User: A tryptophan sits in a loop just past a short helix, at the site where a nanobody meets its target, a Pseudomonadota protein annotated as dinitrogenase iron-molybdenum cofactor.

The target, possibly a single domain, is: MAVTTVALTMQNKREITEHAGKCRNFLLVRFDRGQEVDRNWVKLSLEETFSQWGAPLPPGLDGIDALITRSAGPGLQLRLAAQKVRALITDISDPEQALGMFHRGELSAPIPSPWSPVIASHEGCGGHDCGCKH

The starting nanobody is: EVQLVESGGGLVQAGGSLRLSCAASGFTVSKYYMYWYRQAPGKEREWVAAILPFGEIYYADSVKGRFTISRDNSKNTVYLQMNSLKPEDTAVYYCNVVDDDYGPDPFSYWGQGTQVTVSS

Predicted starting complex, target first:
Amino acid sequence: MAVTTVALTMQNKREITEHAGKCRNFLLVRFDRGQEVDRNWVKLSLEETFSQWGAPLPPGLDGIDALITRSAGPGLQLRLAAQKVRALITDISDPEQALGMFHRGELSAPIPSPWSPVIASHEGCGGHDCGCKH
Amino acid sequence: EVQLVESGGGLVQAGGSLRLSCAASGFTVSKYYMYWYRQAPGKEREWVAAILPFGEIYYADSVKGRFTISRDNSKNTVYLQMNSLKPEDTAVYYCNVVDDDYGPDPFSYWGQGTQVTVSS
């Protein structure tokens, strides 16, 4: 079973914050076989944020499997999907609560709106996520 | 002040091509997320293509390989080259700009649309 790496947007270093595209402080948490095994902070310079960085993922965020945030625009969601990174937009501000829900599979991707870009569609899932990754 | 004007639509036979233009004013197209959407009669508006500030380009699966989005920053204009057109591509095509980095309510403007009709 591979290590799963989750990044949380935590600009104020206390809670999960909004505006993932402008965020500079990320908590990275790694899970192996469902157990947290490591965590570290990644701090981006102003030129390295998602909104300023010209490569698909900012430095230090290579290899993440999911991004947990309070908000992210549809363009950033497209970029993450293209890199096979799950964008998990949540109302939860407590990082430990969100990580617990993520670990239990209770923190799901947002429901697509008619106006949201979609990189891929699956016809076999009956109109809900049935474990297919994007 | 922000304005998007689509043009280039028309009637074309299946297998044909059209090039749509979206002329923008009031903002710089290279600084924002630019999109093409389309809406067929009786259907919901659906995303078609995107071009991002750093030149990354994305397509809906239904148009990938047939449509090409591009921009000309000197003319502040975004294009959609549509090749191998099918009757199911018949729709009003809209240009859309989004300020992707702000809030849960991203700033968004739409053009008036241009009609594309593909006959069999």
């Amino acid at each position: 079973m591979a290590v799963t790496t989750v990044a949380l947007t935590m600009q104020n270093k206390r809670e999960i914050t909004e505006h993932a595209g402008k965020c500079r402080n990320f908590l990275l948490v790694r899970f192996d076989r469902g157990q947290e095994v490591d965590r570290n902070w990644v701090k981006l310079s102003l030129e390295e944020t998602f909104s300023q960085w010209g490569a698909p993922l900012p430095p230090g965020l290579d290899g993440i499997d999911a991004l947990i945030t309070r908000s992210a625009g549809p363009g950033l969601q497209l970029r993450l999907a293209a890199q096979k990174v799950r964008a998990l937009i949540t109302d939860i501000s407590d990082p430990e609560q969100a990580l617990g829900m993520f670990h239990r599979g209770e923190l799901s991707a947002p429901i697509p709106s008619p106006w949201s870009p979609v990189i891929a569609s699956h016809e076999g899932c009956g109109g809900h996520d049935c474990g297919c990754k994007h | 002040e922000v304005q998007l004007v689509e043009s280039g639509g028309g009637l074309v036979q299946a297998g044909g091509s059209l090039r749509l233009s979206c002329a923008a004013s009031g903002f710089t197209v290279s600084k924002y997320y630019m999109y093409w959407y389309r809406q067929a009669p009786g259907k919901e508006r659906e995303w078609v293509a995107a071009i991002l500030p750093f030149g990354e380009i994305y397509y809906a699966d239904s148009v990938k390989g047939r449509f090409t989005i591009s921009r000309d920053n000197s003319k502040n204009t975004v294009y959609l080259q549509m090749n191998s057109l099918k009757p199911e591509d018949t729709a009003v095509y809209y240009c859309n700009v989004v300020d992707d980095d702000y809030g849960p309510d991203p700033f968004s403007y739409w053009g008036q649309g241009t009609q594309v009709t593909v006959s069999s």

How should I read the comparisons?

Model: Every structure and effect is computed, by comparing predicted interfaces, and none is measured. Numbering is sequential along each chain, not by an antibody scheme. Each candidate is compared with the parent sequence, the best design so far.

User: Take tryptophan in place of Tyr35 in the binder's CDR1, with proline in place of Gly103 in CDR3. Tyr35 hydrogen-bonds to the target's Gly75 backbone and touches Pro117; Gly103's backbone bonds to His19. Is binding preserved?

Model: Preserved and improved, the prediction says, so both mutations carry forward. Trp35 covers the target's Pro74, Gly75 and Leu78, Pro103 meets Gly73, and the binder's Asp101 takes up a backbone bond to His19. A broader ring may suit this nonpolar patch, but neither mutation can be credited alone.

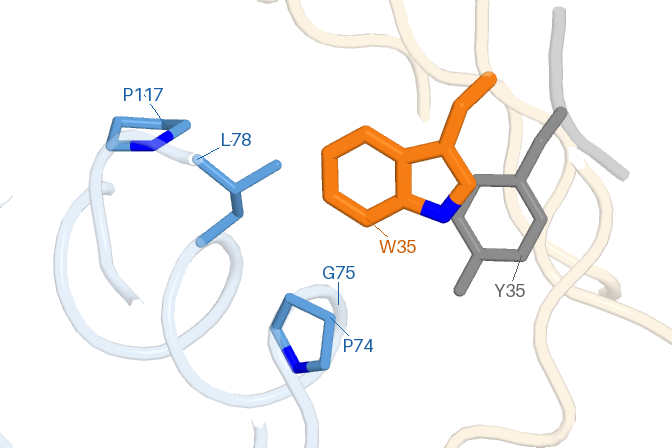
Tryptophan in place of Tyr35 (old side chain gray, new orange), with the target's Pro74, Gly75, Leu78 and Pro117 in blue. These views use one predicted model apiece and draw its polar contacts as dashes; the text follows the consensus of the predictions, so the two can differ.

User: Consider histidine in place of Tyr33, a CDR1 residue resting on the target's Gly75. Which binds more tightly, candidate or parent?

Model: The candidate is predicted to, and becomes the parent sequence. His33 still touches Gly75 in a shifted pose. The smaller ring may fit better, though the contacts don't show why.

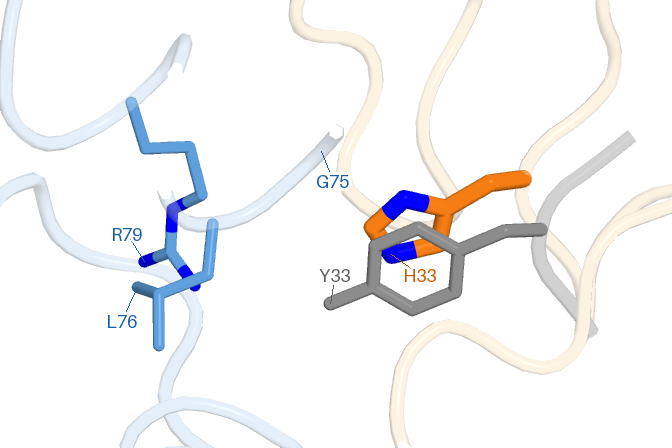
Histidine in place of Tyr33, near the target's Gly75, Leu76 and Arg79.

User: Where does asparagine in place of Ser108 land? That CDR3 serine has no consistent target contact.

Model: On par in the prediction, so the parent stays. Asn108 makes no lasting contact either. Elsewhere, gains and losses may cancel: the binder's Asp99 pairs with the target's Lys22, while Asp101 lets go of Ser51.

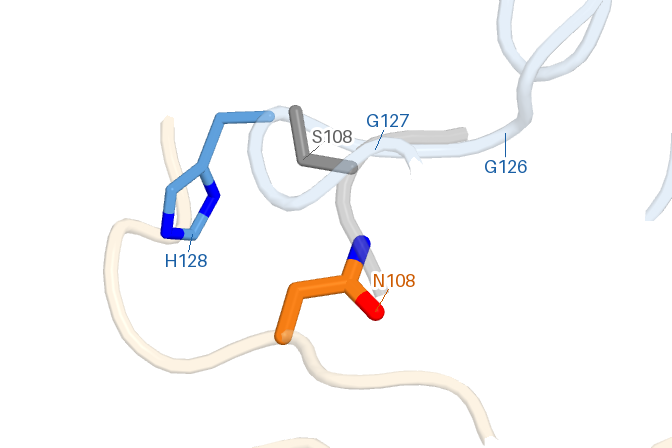
Asparagine in place of Ser108, with the target's Gly126, Gly127 and His128.

User: Does binding survive leucine in place of Tyr102? This CDR3 ring lies against the target's His19 and Lys22.

Model: Predicted binding falls sharply, and Tyr102 stays. Leucine only grazes the target's Gly73 and Pro74, and neighbouring Asp101 loses its backbone bond to His19. A flat ring probably seats this loop better than a branched side chain.

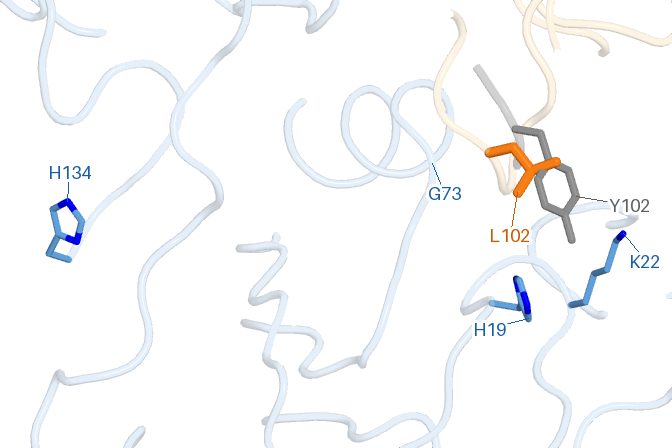
Leucine in place of Tyr102, with the target's His19, Lys22 and Gly73.

User: Compare the parent with arginine in place of Pro106, a CDR3 residue without a stable contact. Which is tighter?

Model: The candidate, as modelled, so Arg106 carries forward. It has no stable contact either, and the binder's Tyr102 leaves the target's Lys22 as the pose moves. The contacts don't explain the gain; loop shape or charge might.

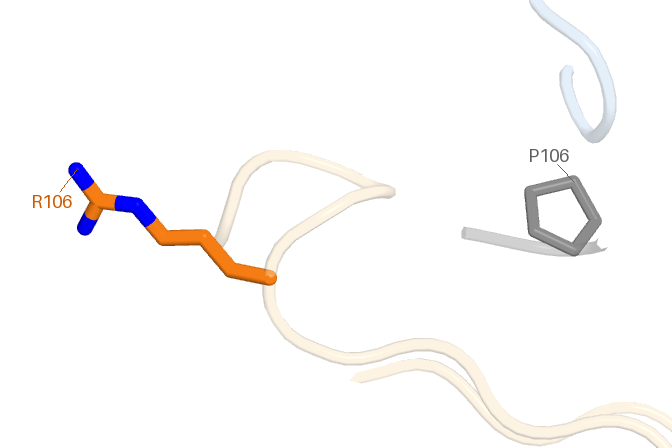
Arginine in place of Pro106, with no target residue close enough to draw.

User: In CDR2, Tyr58 lies across the target's helical Leu78, Arg79 and Ala82. Where does serine in place of Tyr58 land?

Model: Far below the parent in predicted binding, so it is dropped. No reliable pose emerges. Serine keeps a hydroxyl but presumably cannot cover the helix as the ring does.

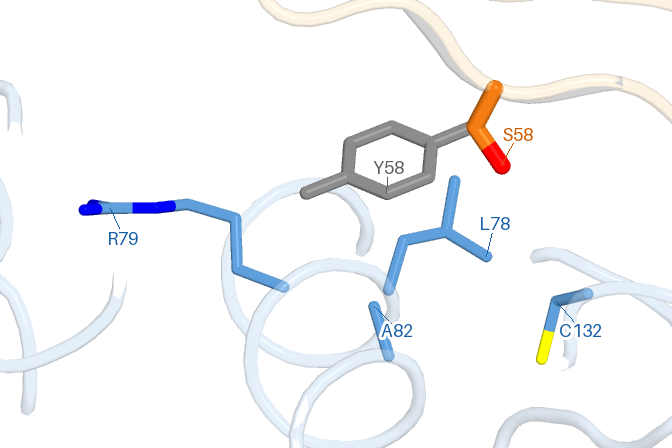
Serine in place of Tyr58, overlaid on the parent's pose near the target's Leu78, Arg79 and Ala82.

User: Try tyrosine in place of Asp101 with threonine in place of Asp105, both in CDR3. Asp101 hydrogen-bonds to the target's His19 and Ser51 and touches Lys22; Asp105 has no regular partner. Is binding preserved?

Model: No, it is predicted to be much weaker, and both aspartates stay. Tyr101 rests on the target's Gly21, Lys22 and Ser51 without those hydrogen bonds, and Thr105 finds no partner. Losing an acid beside a lysine plausibly hurts, but the two mutations aren't separated.

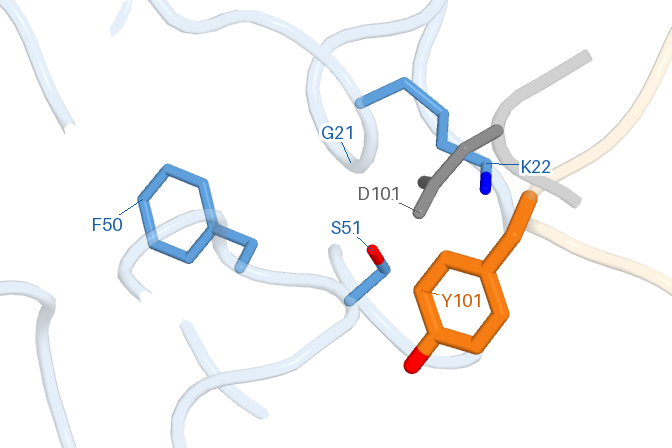
Tyrosine in place of Asp101, with the target's Gly21, Lys22 and Ser51.

User: With glycine in place of Tyr58, the ring on the target's Leu78, Arg79 and Ala82, which sequence binds more tightly?

Model: The parent, by a wide computed margin, and it stays. Gly58 scarcely reaches Leu78, probably leaving the helix face uncovered.

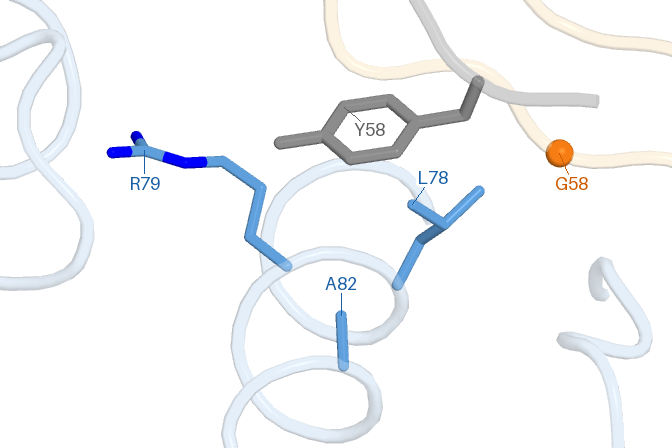
Glycine in place of Tyr58, with the target's Leu78, Arg79 and Ala82.

User: Where does proline in place of Tyr58 land, facing those same three target residues?

Model: Far below the parent in the prediction, so it is set aside. Its pose is uncertain. Proline is nonpolar but likely too short, and it may also distort the backbone.

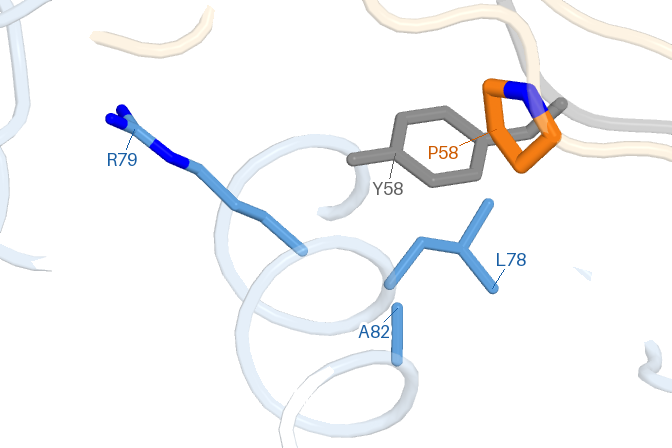
Proline in place of Tyr58, with the target's Leu78, Arg79 and Ala82.

User: CDR2's Phe54 meets the target's loop tryptophan, Trp53, plus Gln52 and Gly54. Is binding preserved with leucine in place of Phe54?

Model: No, modelled binding is reduced, and Phe54 stays. Leucine retains only Gln52, suggesting that the aromatic ring supplies the reach to Trp53 and Gly54.

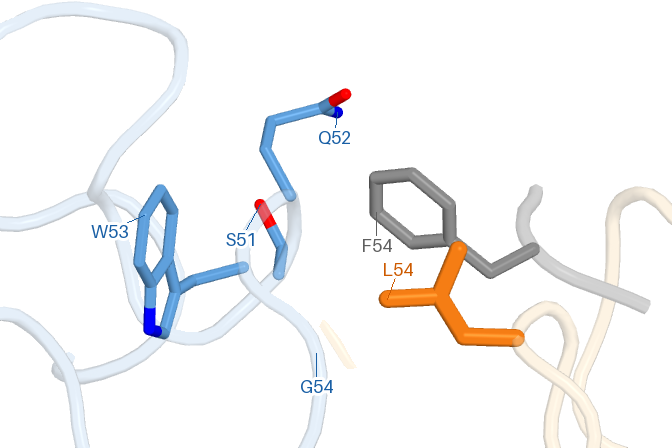
Leucine in place of Phe54, with the target's Gln52, Trp53 and Gly54.

User: How about histidine in place of Pro104, which touches the target's Trp115 from CDR3? Which is tighter?

Model: Neither; their predictions look equivalent, so the parent stays. His104 holds no contact, but the binder's Tyr102 settles on the target's His19 and Lys22, and Pro103 on Pro74, perhaps compensating.

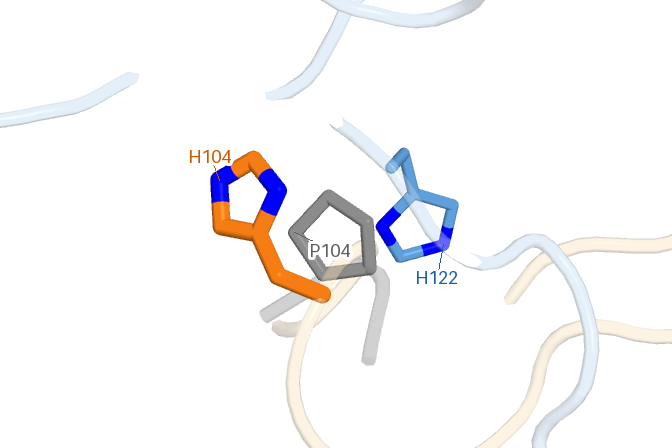
Histidine in place of Pro104, with the target's His122.

User: Combine glycine in place of Tyr58 with tyrosine in place of Pro103. Tyr58 covers the target's Leu78, Arg79 and Ala82, while Pro103 brushes His19. Where does that land?

Model: Below the parent in predicted binding, so neither is kept. Gly58 again hardly meets Leu78, while Tyr103 touches the target's Gly73, Pro74 and Trp115, hydrogen-bonding to the last. The drop is smaller than with Gly58 alone, so Tyr103 may recover some ground.

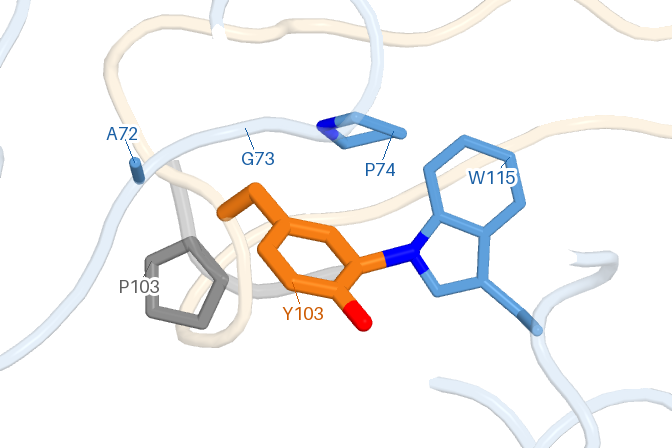
Tyrosine in place of Pro103, with the target's Gly73, Pro74 and Trp115.

User: Does binding hold with phenylalanine in place of Leu52, which contacts the target's Gly75 and Arg79 from CDR2?

Model: No, it is expected to weaken, and Leu52 stays. Phe52 touches Gly75 and Leu78, but the binder's His33 leaves Gly75 and its Glu56 loses a salt bridge to Arg79. The bulkier ring may crowd its neighbours.

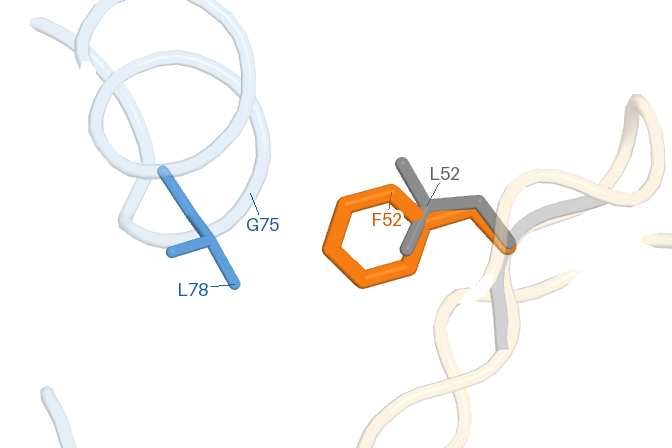
Phenylalanine in place of Leu52, with the target's Gly75 and Leu78.

User: Compare asparagine in place of Val98 with the parent. This CDR3 valine has no persistent contact. Which is tighter?

Model: The candidate, by prediction, and it becomes the parent sequence. Asn98 has no persistent contact either, but the pose changes. The binder's Asp101 forms a salt bridge with the target's Lys22, and Tyr102's backbone bonds to Ser71, while Trp35 and Trp47 leave the target's Pro117. The benefit is probably indirect, through how CDR3 sits.

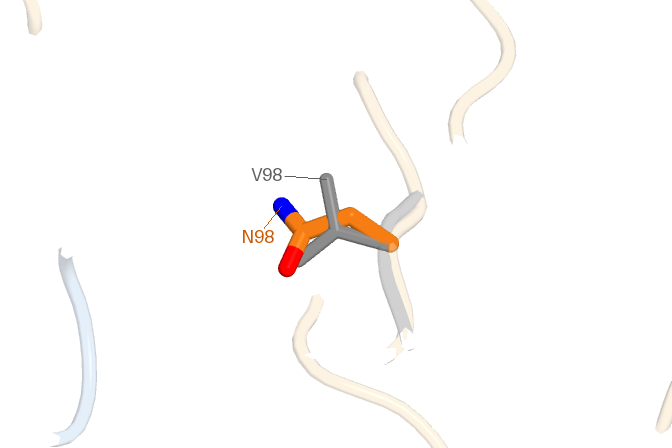
Asparagine in place of Val98, with no target residue close enough to draw.

User: Take phenylalanine in place of Leu52 with lysine in place of Phe54. Leu52 now touches the target's Gly75, and Phe54 its Gln52, Trp53 and Gly54. Where does this land?

Model: Below the parent in computed binding, so both are dropped. Phe52 keeps Gly75, Lys54 reaches only Gln52, and the binder's His33 again loses Gly75. Crowding and the missing ring could both contribute.

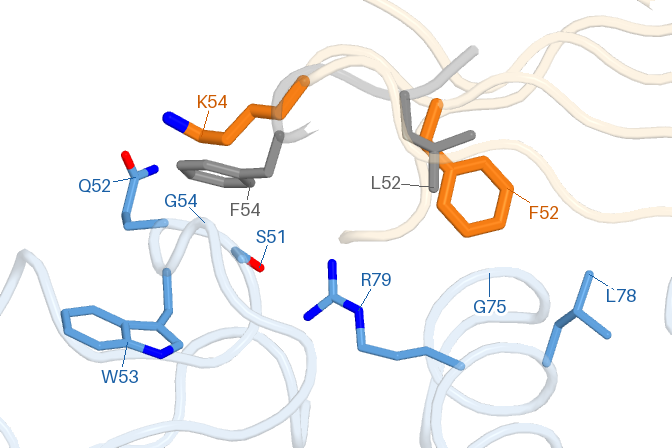
Phenylalanine in place of Leu52 and lysine in place of Phe54, with the target's Gln52, Trp53, Gly54 and Gly75.

User: Tyr102 now bonds through its backbone to the target's His19 and Ser71. Is binding preserved with phenylalanine in place of Tyr102?

Model: Yes, essentially preserved in the prediction, and the parent stays. Phe102 keeps both bonds and touches the target's Ala72 and Gly73. Given leucine's result, the ring seems to matter more than the hydroxyl.

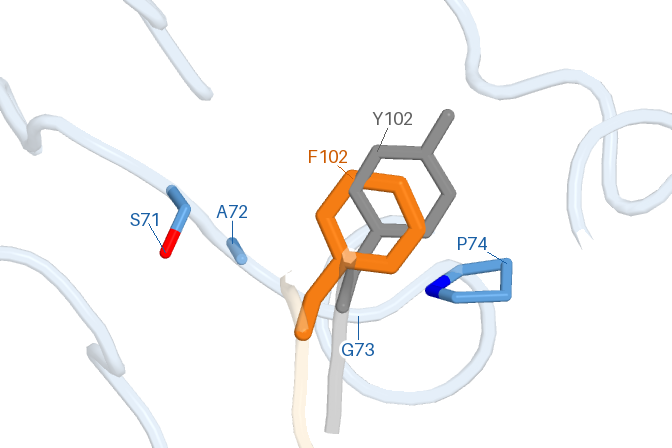
Phenylalanine in place of Tyr102, with the target's Ser71, Ala72 and Gly73.

User: CDR2's Glu56 lies against the target's Arg79 and forms a salt bridge with it. With aspartate in place of Glu56, which is tighter?

Model: Neither, as modelled, so Glu56 remains. Asp56 keeps the salt bridge, though the binder's Tyr58 slips off Ala82. Charge appears to count more than length here.

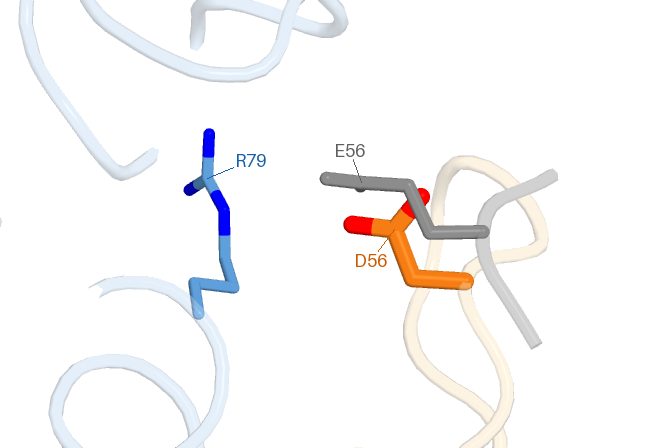
Aspartate in place of Glu56, with the target's Arg79.

User: Which design is best overall?

Model: The one carrying His33, Trp35, Asn98, Pro103 and Arg106. It is predicted to bind far better than the start, with a confidently modelled interface.

Its sequence is: EVQLVESGGGLVQAGGSLRLSCAASGFTVSKYHMWWYRQAPGKEREWVAAILPFGEIYYADSVKGRFTISRDNSKNTVYLQMNSLKPEDTAVYYCNVNDDDYPPDRFSYWGQGTQVTVSS

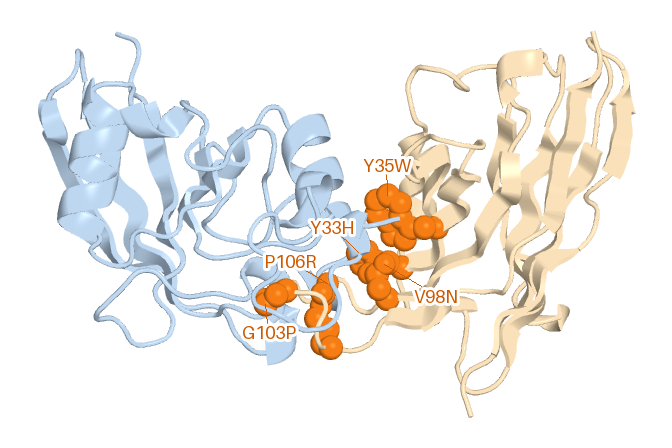
The final complex, target pale blue and binder pale orange, with side chains that differ from the start as orange spheres.

User: What does this target want from a binder?

Model: The predictions favor aromatic cover and well-placed acids. On the target's Pro74 to Ala82 helix, they favor the binder's Tyr58 over Leu78, Arg79 and Ala82, His33 and Leu52 by Gly75, and either acid at position 56 facing Arg79. Trp35 covers Pro74 and Leu78, though its gain is shared with Pro103. The binder's Phe54 suits the target's Trp53.

In CDR3, they favor tyrosine or phenylalanine at 102 and keeping Asp101 by the target's His19 and Lys22. Asp100 bonds to the target's Gly75 and Leu76 backbone but is never varied. Asn98 and Arg106 appear to help indirectly.

Above all, the predictions disfavor a small residue at binder position 58 and leucine at 102. They also argue against replacing Asp101 and Asp105 together, losing the ring at 54, or enlarging Leu52 to phenylalanine.